Designing a minibinder against a YCII-related domain-containing protein

This site poses a mixed chemical problem: charged side chains lie beside nonpolar patches and exposed backbone, so a partner must cover greasy surface without stranding polar groups away from water. The target is a YCII-related domain-containing protein from Bacillales, possibly a single domain of it.

Target sequence: MKYFAVFLPMLDKEKSQKYRENHLDYLETKRKEGKIFLNGKFSDGAGGLVIYYVETIEEVTKLVHEDPYVIEKARGYEIHEWEMVGLQKD

Starting 90-residue binder: SKYSKEEMAEYADRIDAEVYELAERADKLDESDEEEVRKLLELADRIIAEQKRMLEIFGEEDIKKYPELYIMVFEQGRFGRRMREKLANR

Predicted starting complex, target first:
């Protein structure tokens, strides 16, 4: 299992507002499946960040393309494997 | 620039559909299935070629006027190249 940081930059503000509930429902579904570590939005309006917890780049890329925000072109995407270092390190 | 943002986005959408196809099929790939591996290598090569063609058709500087679009296009090519390397070196 790996962490993938996915930046969802703003492409279309009106579409982002329109599909926000669909996006949040999608993330909740994937969280219940154990595939999301954290998600949130940037307060400056740049977009959102989703930290996926999955095994491979192909898996996270599939999941990102199934996100309503990406399907509807409300957001773009940028995917990086994230080697987390911080206060909760084992 | 001869091209609108919408024309560039439409081209990127077609590449994105192939990225999703590659990601989905690679996620469920049985690596002993040599024919499927060969088909996915061809798809990765097509994605790489189409991303290069997009840069040639529209011009990188014109695409860069829309940073969110440019980031997405860059990620499409990076995914294609990574998958080609992974599948070829399995």
């Amino acid at each position: 299992m790996k962490y993938f940081a996915v930046f969802l930059p703003m492409l279309d503000k009106e579409k982002s507002q329109k599909y926000r509930e669909n996006h949040l429902d999608y993330l909740e579904t994937k969280r219940k499946e154990g595939k999301i570590f954290l998600n949130g939005k940037f307060s400056d309006g740049a977009g959102g960040l989703v930290i996926y917890y999955v095994e491979t780049i192909e898996e996270v890329t599939k999941l990102v393309h199934e996100d309503p925000y990406v399907i509807e072109k409300a957001r773009g995407y940028e995917i990086h494997e994230w080697e987390m270092v911080g206060l909760q390190k084992d | 620039s001869k091209y609108s943002k919408e024309e560039m986005a439409e081209y990127a959408d077609r590449i994105d559909a192939e990225v999703y196809e590659l990601a989905e099929r690679a996620d469920k790939l049985d690596e002993s299935d040599e024919e499927e591996v060969r088909k996915l290598l061809e798809l990765a090569d097509r994605i790489i070629a189409e991303q290069k063609r997009m840069l040639e058709i529209f011009g990188e500087e014109d695409i860069k006027k829309y940073p969110e679009l440019y980031i997405m296009v860059f990620e499409q090519g990076r995914f294609g190249r990574r998958m080609r390397e992974k599948l070829a070196n399995r």

However plausible they look, all structures and binding effects here are computed, not measured. Each step mutates the best design so far, and residues belong to the binder unless marked as the target's.

1. Problem: K86 lies in helix 4 of the starting design, which has no reliable bound position and thus no assignable contacts. Indicate whether K86N raises, lowers, or preserves predicted binding. Solution: Lowers it. The variant also lacks a settled position, leaving the cause unknown.

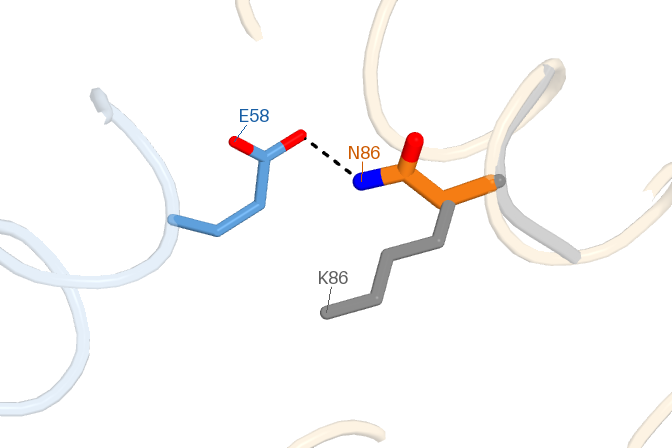
K86N near target E58, with the old binder overlaid on the new pose (old side chain gray, new orange, target residues blue). Dashes in these pictures mark polar contacts in a single prediction; only those that persist from model to model count as bonds in the text.

2. Problem: Does Y20L, trading an aromatic ring in helix 1 for a branched chain, render the binder less effective in the prediction? Solution: Yes, less effective. There are no dependable contacts to explain why.

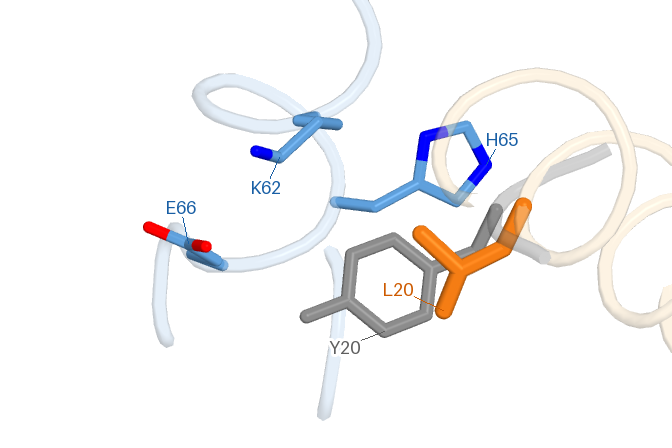
Y20L with target K62, H65 and E66.

3. Problem: Is predicted binding preserved, improved, or reduced following F79K in helix 4? Solution: Reduced. Giving up a nonpolar ring for a charge may be costly, but neither version docks clearly.

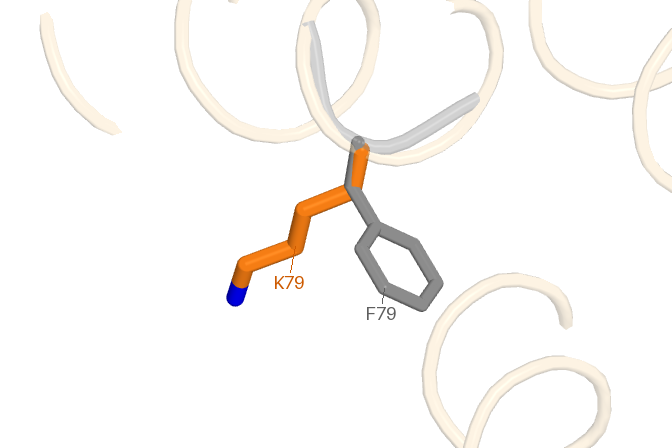
F79K, with the old binder overlaid on the new pose and no target residue in range.

4. Problem: A23D adds an acid to helix 1, and D27K reverses a charge one turn along. Good idea or bad idea for binding? Solution: Bad idea; predicted binding drops. The placement stays uncertain, and neither mutation can be singled out.

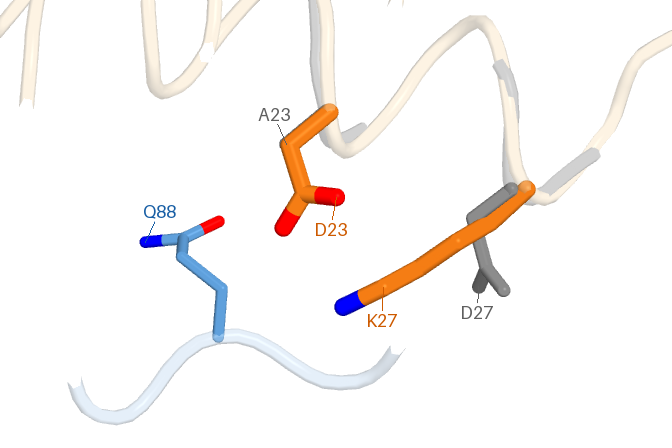
A23D and D27K with target Q88, the old binder overlaid on the new pose.

5. Problem: Is E68D, shortening an acid in helix 4, likely to make the binder stickier? Solution: No, it is predicted to be less sticky. No trustworthy interface emerges to suggest a reason.

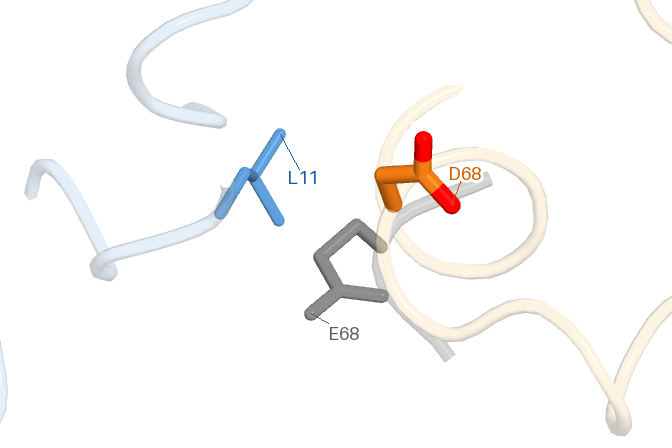
E68D with target L11, the old binder overlaid on the new pose.

6. Problem: Indicate whether R82M, removing a positive charge from helix 4, raises, lowers, or preserves modelled binding. Solution: Lowers it. What the methionine touches cannot be established.

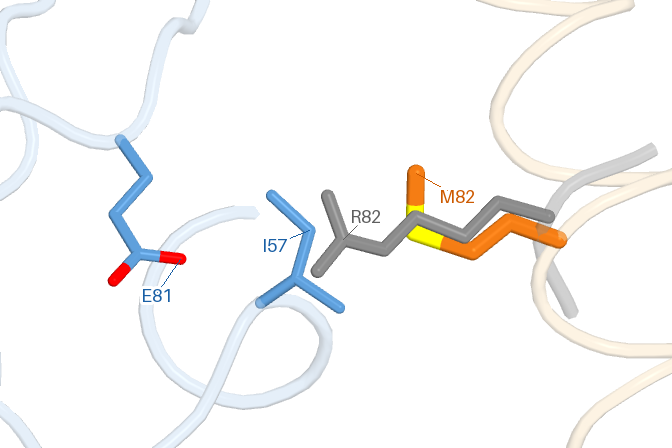
R82M with target I57 and E81.

7. Problem: E24D draws an acid closer to the backbone of helix 1. Is the binder expected to become less effective? Solution: Yes, less effective. With the docking unresolved, the loss goes unexplained.

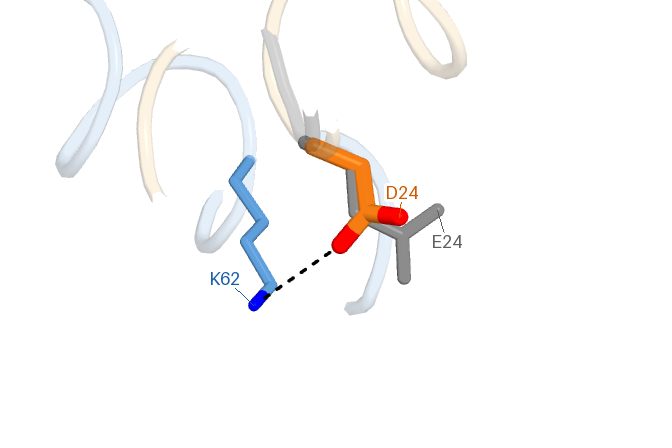
E24D with target K62.

8. Problem: D27L in helix 1 and E75R in helix 4 each replace an acid. Is computed binding preserved, improved, or reduced? Solution: Reduced. The binder grows more positive without finding a definite position, and the mutations' effects cannot be separated.

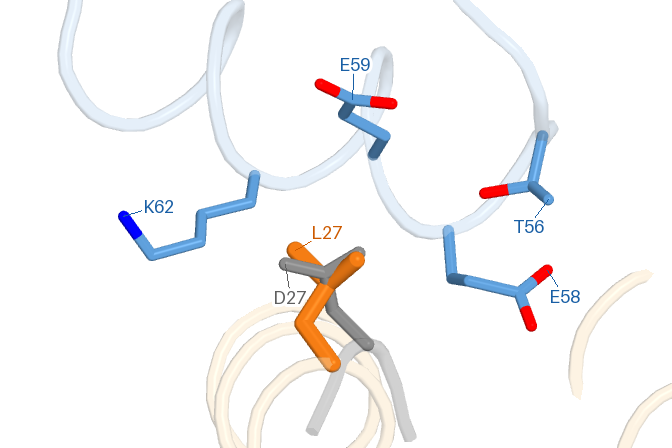
D27L with target T56, E58, E59 and K62.

9. Problem: K5L makes the beginning of helix 1 greasier. Good idea or bad idea? Solution: Bad idea; modelled binding falls, for no visible reason. The starting sequence remains the best design so far.

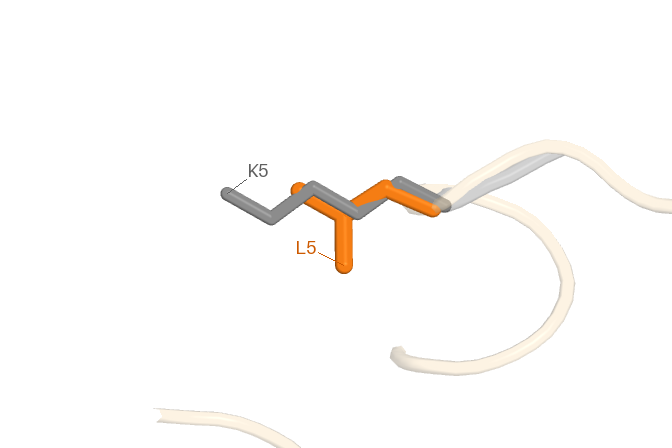
K5L, with the old binder overlaid on the new pose and no target residue nearby.

10. Problem: E68 in helix 4 has no established partners. Is E68G, removing its side chain, likely to make the binder stickier? Solution: Yes, far stickier in the prediction, and E68G is carried forward. The binder now has a defined position, with G68 grazing target P9, M10, L11 and G76. Since aspartate does not help here, an acidic side chain of either length probably obstructs close approach, through bulk, charge or both.

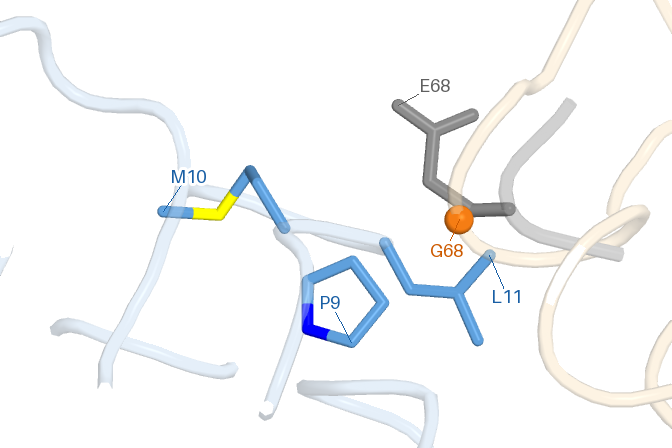
E68G with target P9, M10 and L11.

11. Problem: R82 in helix 4 now rests against target I57. Indicate whether R82M raises, lowers, or preserves predicted binding in this setting. Solution: Raises it, and the mutation is kept. M82 still meets target I57, while E75 gains a hydrogen bond to the backbone of target I79 and K86 stops packing against target E58. Methionine plausibly suits its nonpolar neighbor better but, given step 6, perhaps only once G68 lets the binder settle.

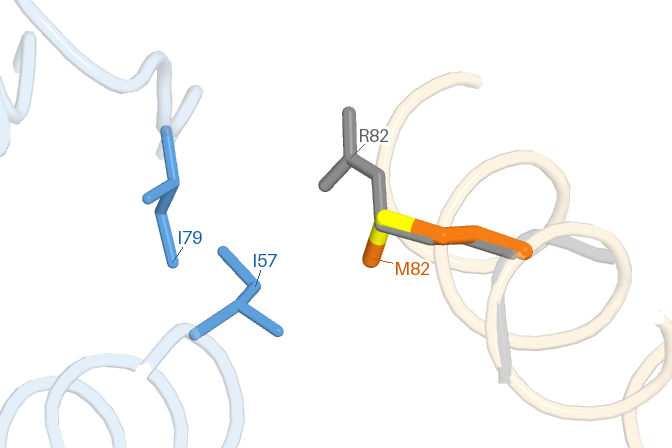
R82M with target I57 and I79.

12. Problem: M72 in helix 4 nestles against target K73, G76 and Y77. Does M72I render the modelled binder less effective? Solution: Yes, far less effective. Isoleucine touches the same residues, so the contacts alone do not explain this. Its stiffer, branched shape may fit poorly where methionine can bend.

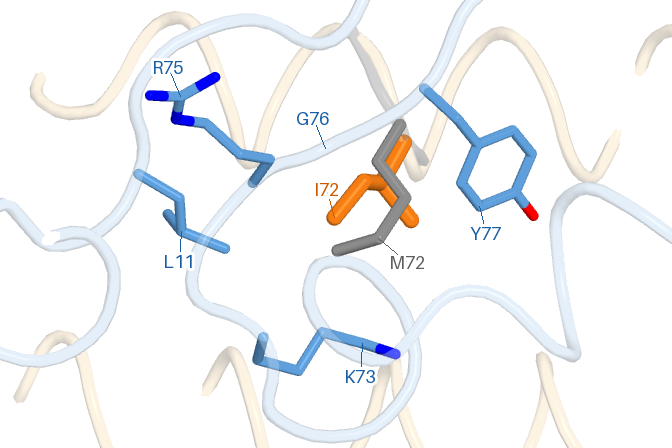
M72I with target L11, K73, R75, G76 and Y77.

13. Problem: In helix 1, E24 touches target K62, while D27 forms a salt bridge with that lysine and lies against the target's acidic E58 and E59. Is predicted binding preserved, improved, or reduced following E24D and D27A? Solution: Roughly preserved, and the pair is not kept. D24 takes over the salt bridge, and A27 only brushes target E58. Repulsion from target E59 disappears, but K28 now sits near the like-charged target K62, so gains and losses may cancel.

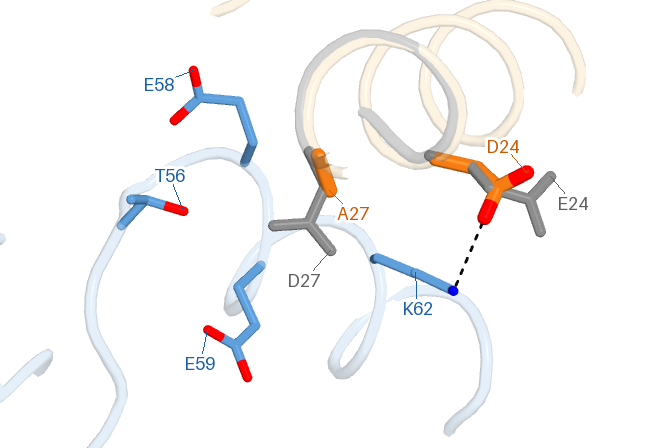
E24D and D27A with target T56, E58, E59 and K62.

14. Problem: D16 in helix 1 hydrogen-bonds to target H65 and Y77 and pairs with the charge of target K73. R78 in helix 4 hydrogen-bonds to the backbone of target I79. D16Y plus R78V: good idea or bad idea? Solution: Bad idea; predicted binding drops sharply, and the binder loses its defined position. Disrupting these polar links is the likely cause, though either mutation could be responsible.

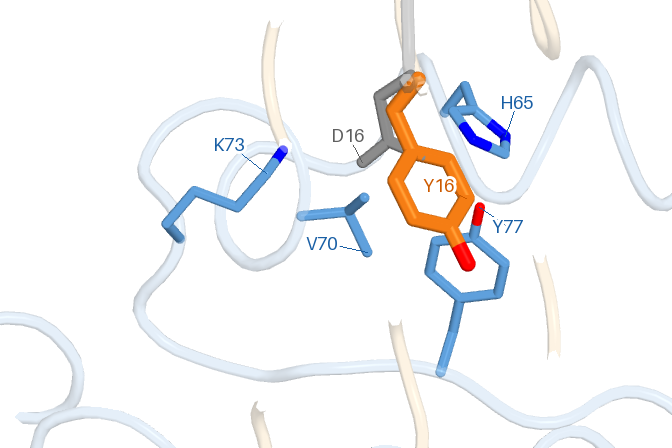
D16Y, overlaid on the earlier design's pose, with target H65, V70, K73 and Y77.

15. Problem: Q76 in helix 4 just reaches target Y77. Is Q76P likely to make the binder stickier? Solution: No, it is predicted to be far less sticky. P76 makes no lasting target contact, and E75 now lies near the like-charged target E78. Proline lacks the backbone hydrogen that a helix uses for bonding, so it probably distorts this part of the binding face.

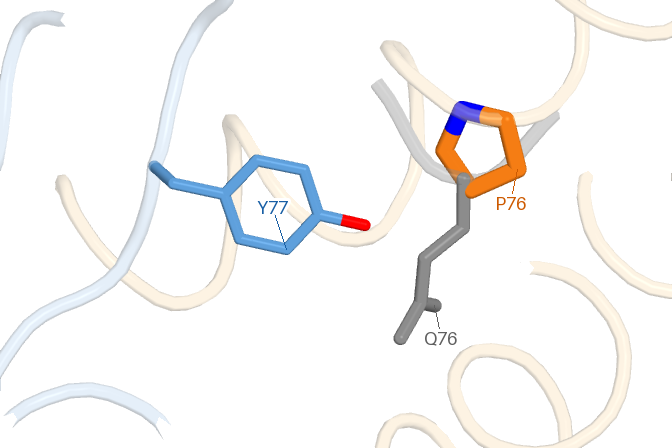
Q76P with target Y77.

16. Problem: F74 in helix 4 has no consistent partner on the target. Indicate whether F74R raises, lowers, or preserves computed binding. Solution: Preserves it, more or less, and the mutation is set aside. R74 finds no steady partner either, which may explain why so large a chemical change is tolerated.

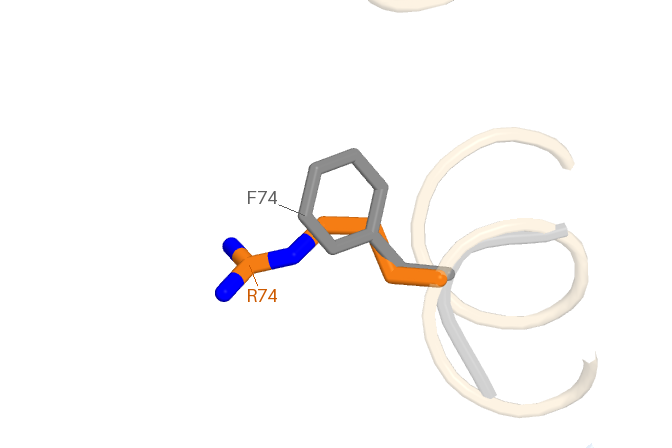
F74R, with no target residue close enough to draw.

17. Problem: E24 in helix 1 leans on target K62. Is E24D alone now expected to render the binder less effective? Solution: No; about equally effective, so E24 stays. D24 forms a salt bridge with target K62, perhaps offset by K28 approaching that same lysine. The loss in step 7 arises in a design without settled docking, so context appears to matter.

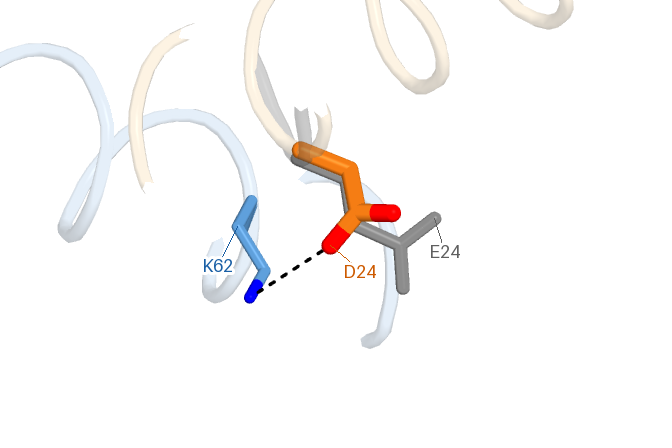
E24D beside target K62.

18. Problem: E24 touches target K62, and E75 in helix 4 lies along target Y77, E78 and I79, hydrogen-bonding to the last one's backbone. Is modelled binding preserved, improved, or reduced following E24R and E75S? Solution: Approximately preserved, and neither is retained. R24 still touches target K62, while S75 hydrogen-bonds to the backbone of target Y77. One backbone bond may substitute for another, helped by extra packing from M72 and F79.

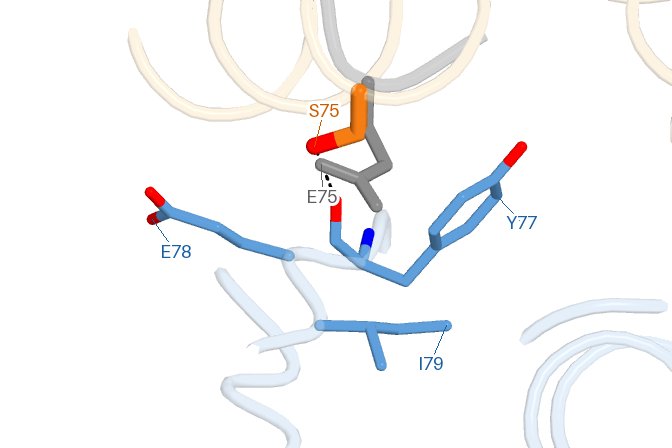
E75S with target Y77, E78 and I79.

19. Problem: A9 in helix 1 skims target K73, and F74 in helix 4 has no regular target contact. A9L plus F74R: good idea or bad idea? Solution: Good idea; predicted affinity rises, and both are kept. L9 lightly touches target L11 and K73, and R74 forms a salt bridge with target E78. M72 gains packing against target L11 and F79 against target I57, although K5 loses its salt bridge with target D12. Because F74R alone changes little, the larger nonpolar side chain at position 9 probably contributes, by itself or together with R74.

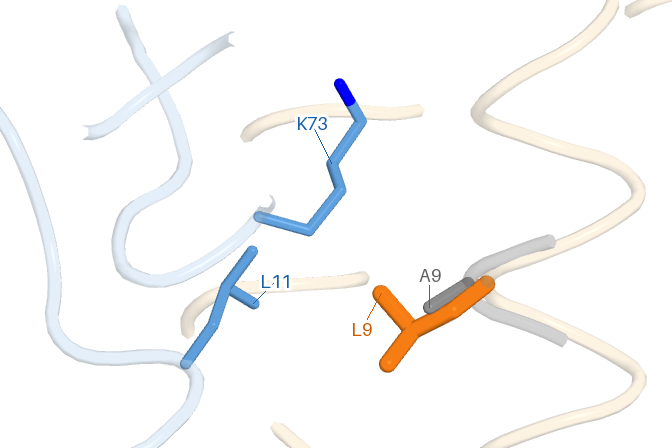
A9L with target L11 and K73.

The best design overall carries A9L, E68G, F74R and R82M. It has a well-defined modelled interface and is predicted to bind far better than the start.

Final sequence: SKYSKEEMLEYADRIDAEVYELAERADKLDESDEEEVRKLLELADRIIAEQKRMLEIFGEEDIKKYPGLYIMVREQGRFGRMMREKLANR

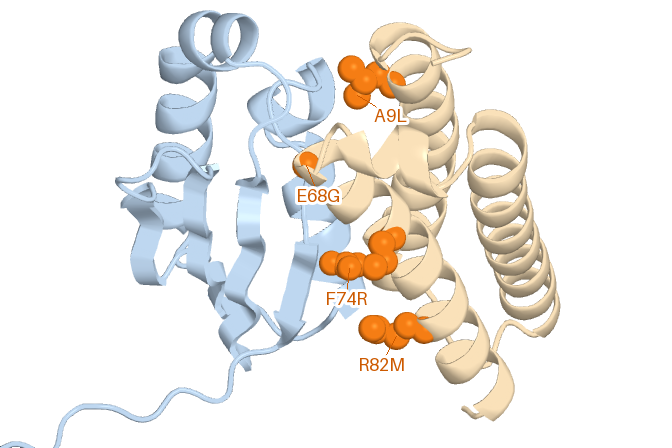
The final complex, with the target pale blue, the binder pale orange and side chains that differ from the start as orange spheres.

The predictions favor a binder that meets this target with helices 1 and 4. In helix 4, they favor glycine at 68 beside target P9 to L11, flexible methionine at 72 against target G76 and Y77, and, once G68 is present, methionine at 82 joining F79 on target I57. Polar side chains at 75 and 78 hydrogen-bond to the target's strand backbone.

In helix 1, the favored design has a small acid at 16 linking target H65, K73 and Y77, and tyrosine at 20 spanning target K62, H65 and E66. Leucine at 9 is favored in combination with arginine at 74. Positions 24, 27 and 75 tolerate some substitutions once the binder is seated.

The predictions argue against an acid at 68, isoleucine at 72, proline within helix 4, and replacing D16 and R78 together. Leucine at 20 and lysine at 79 are also disfavored, though only the starting design provides that evidence.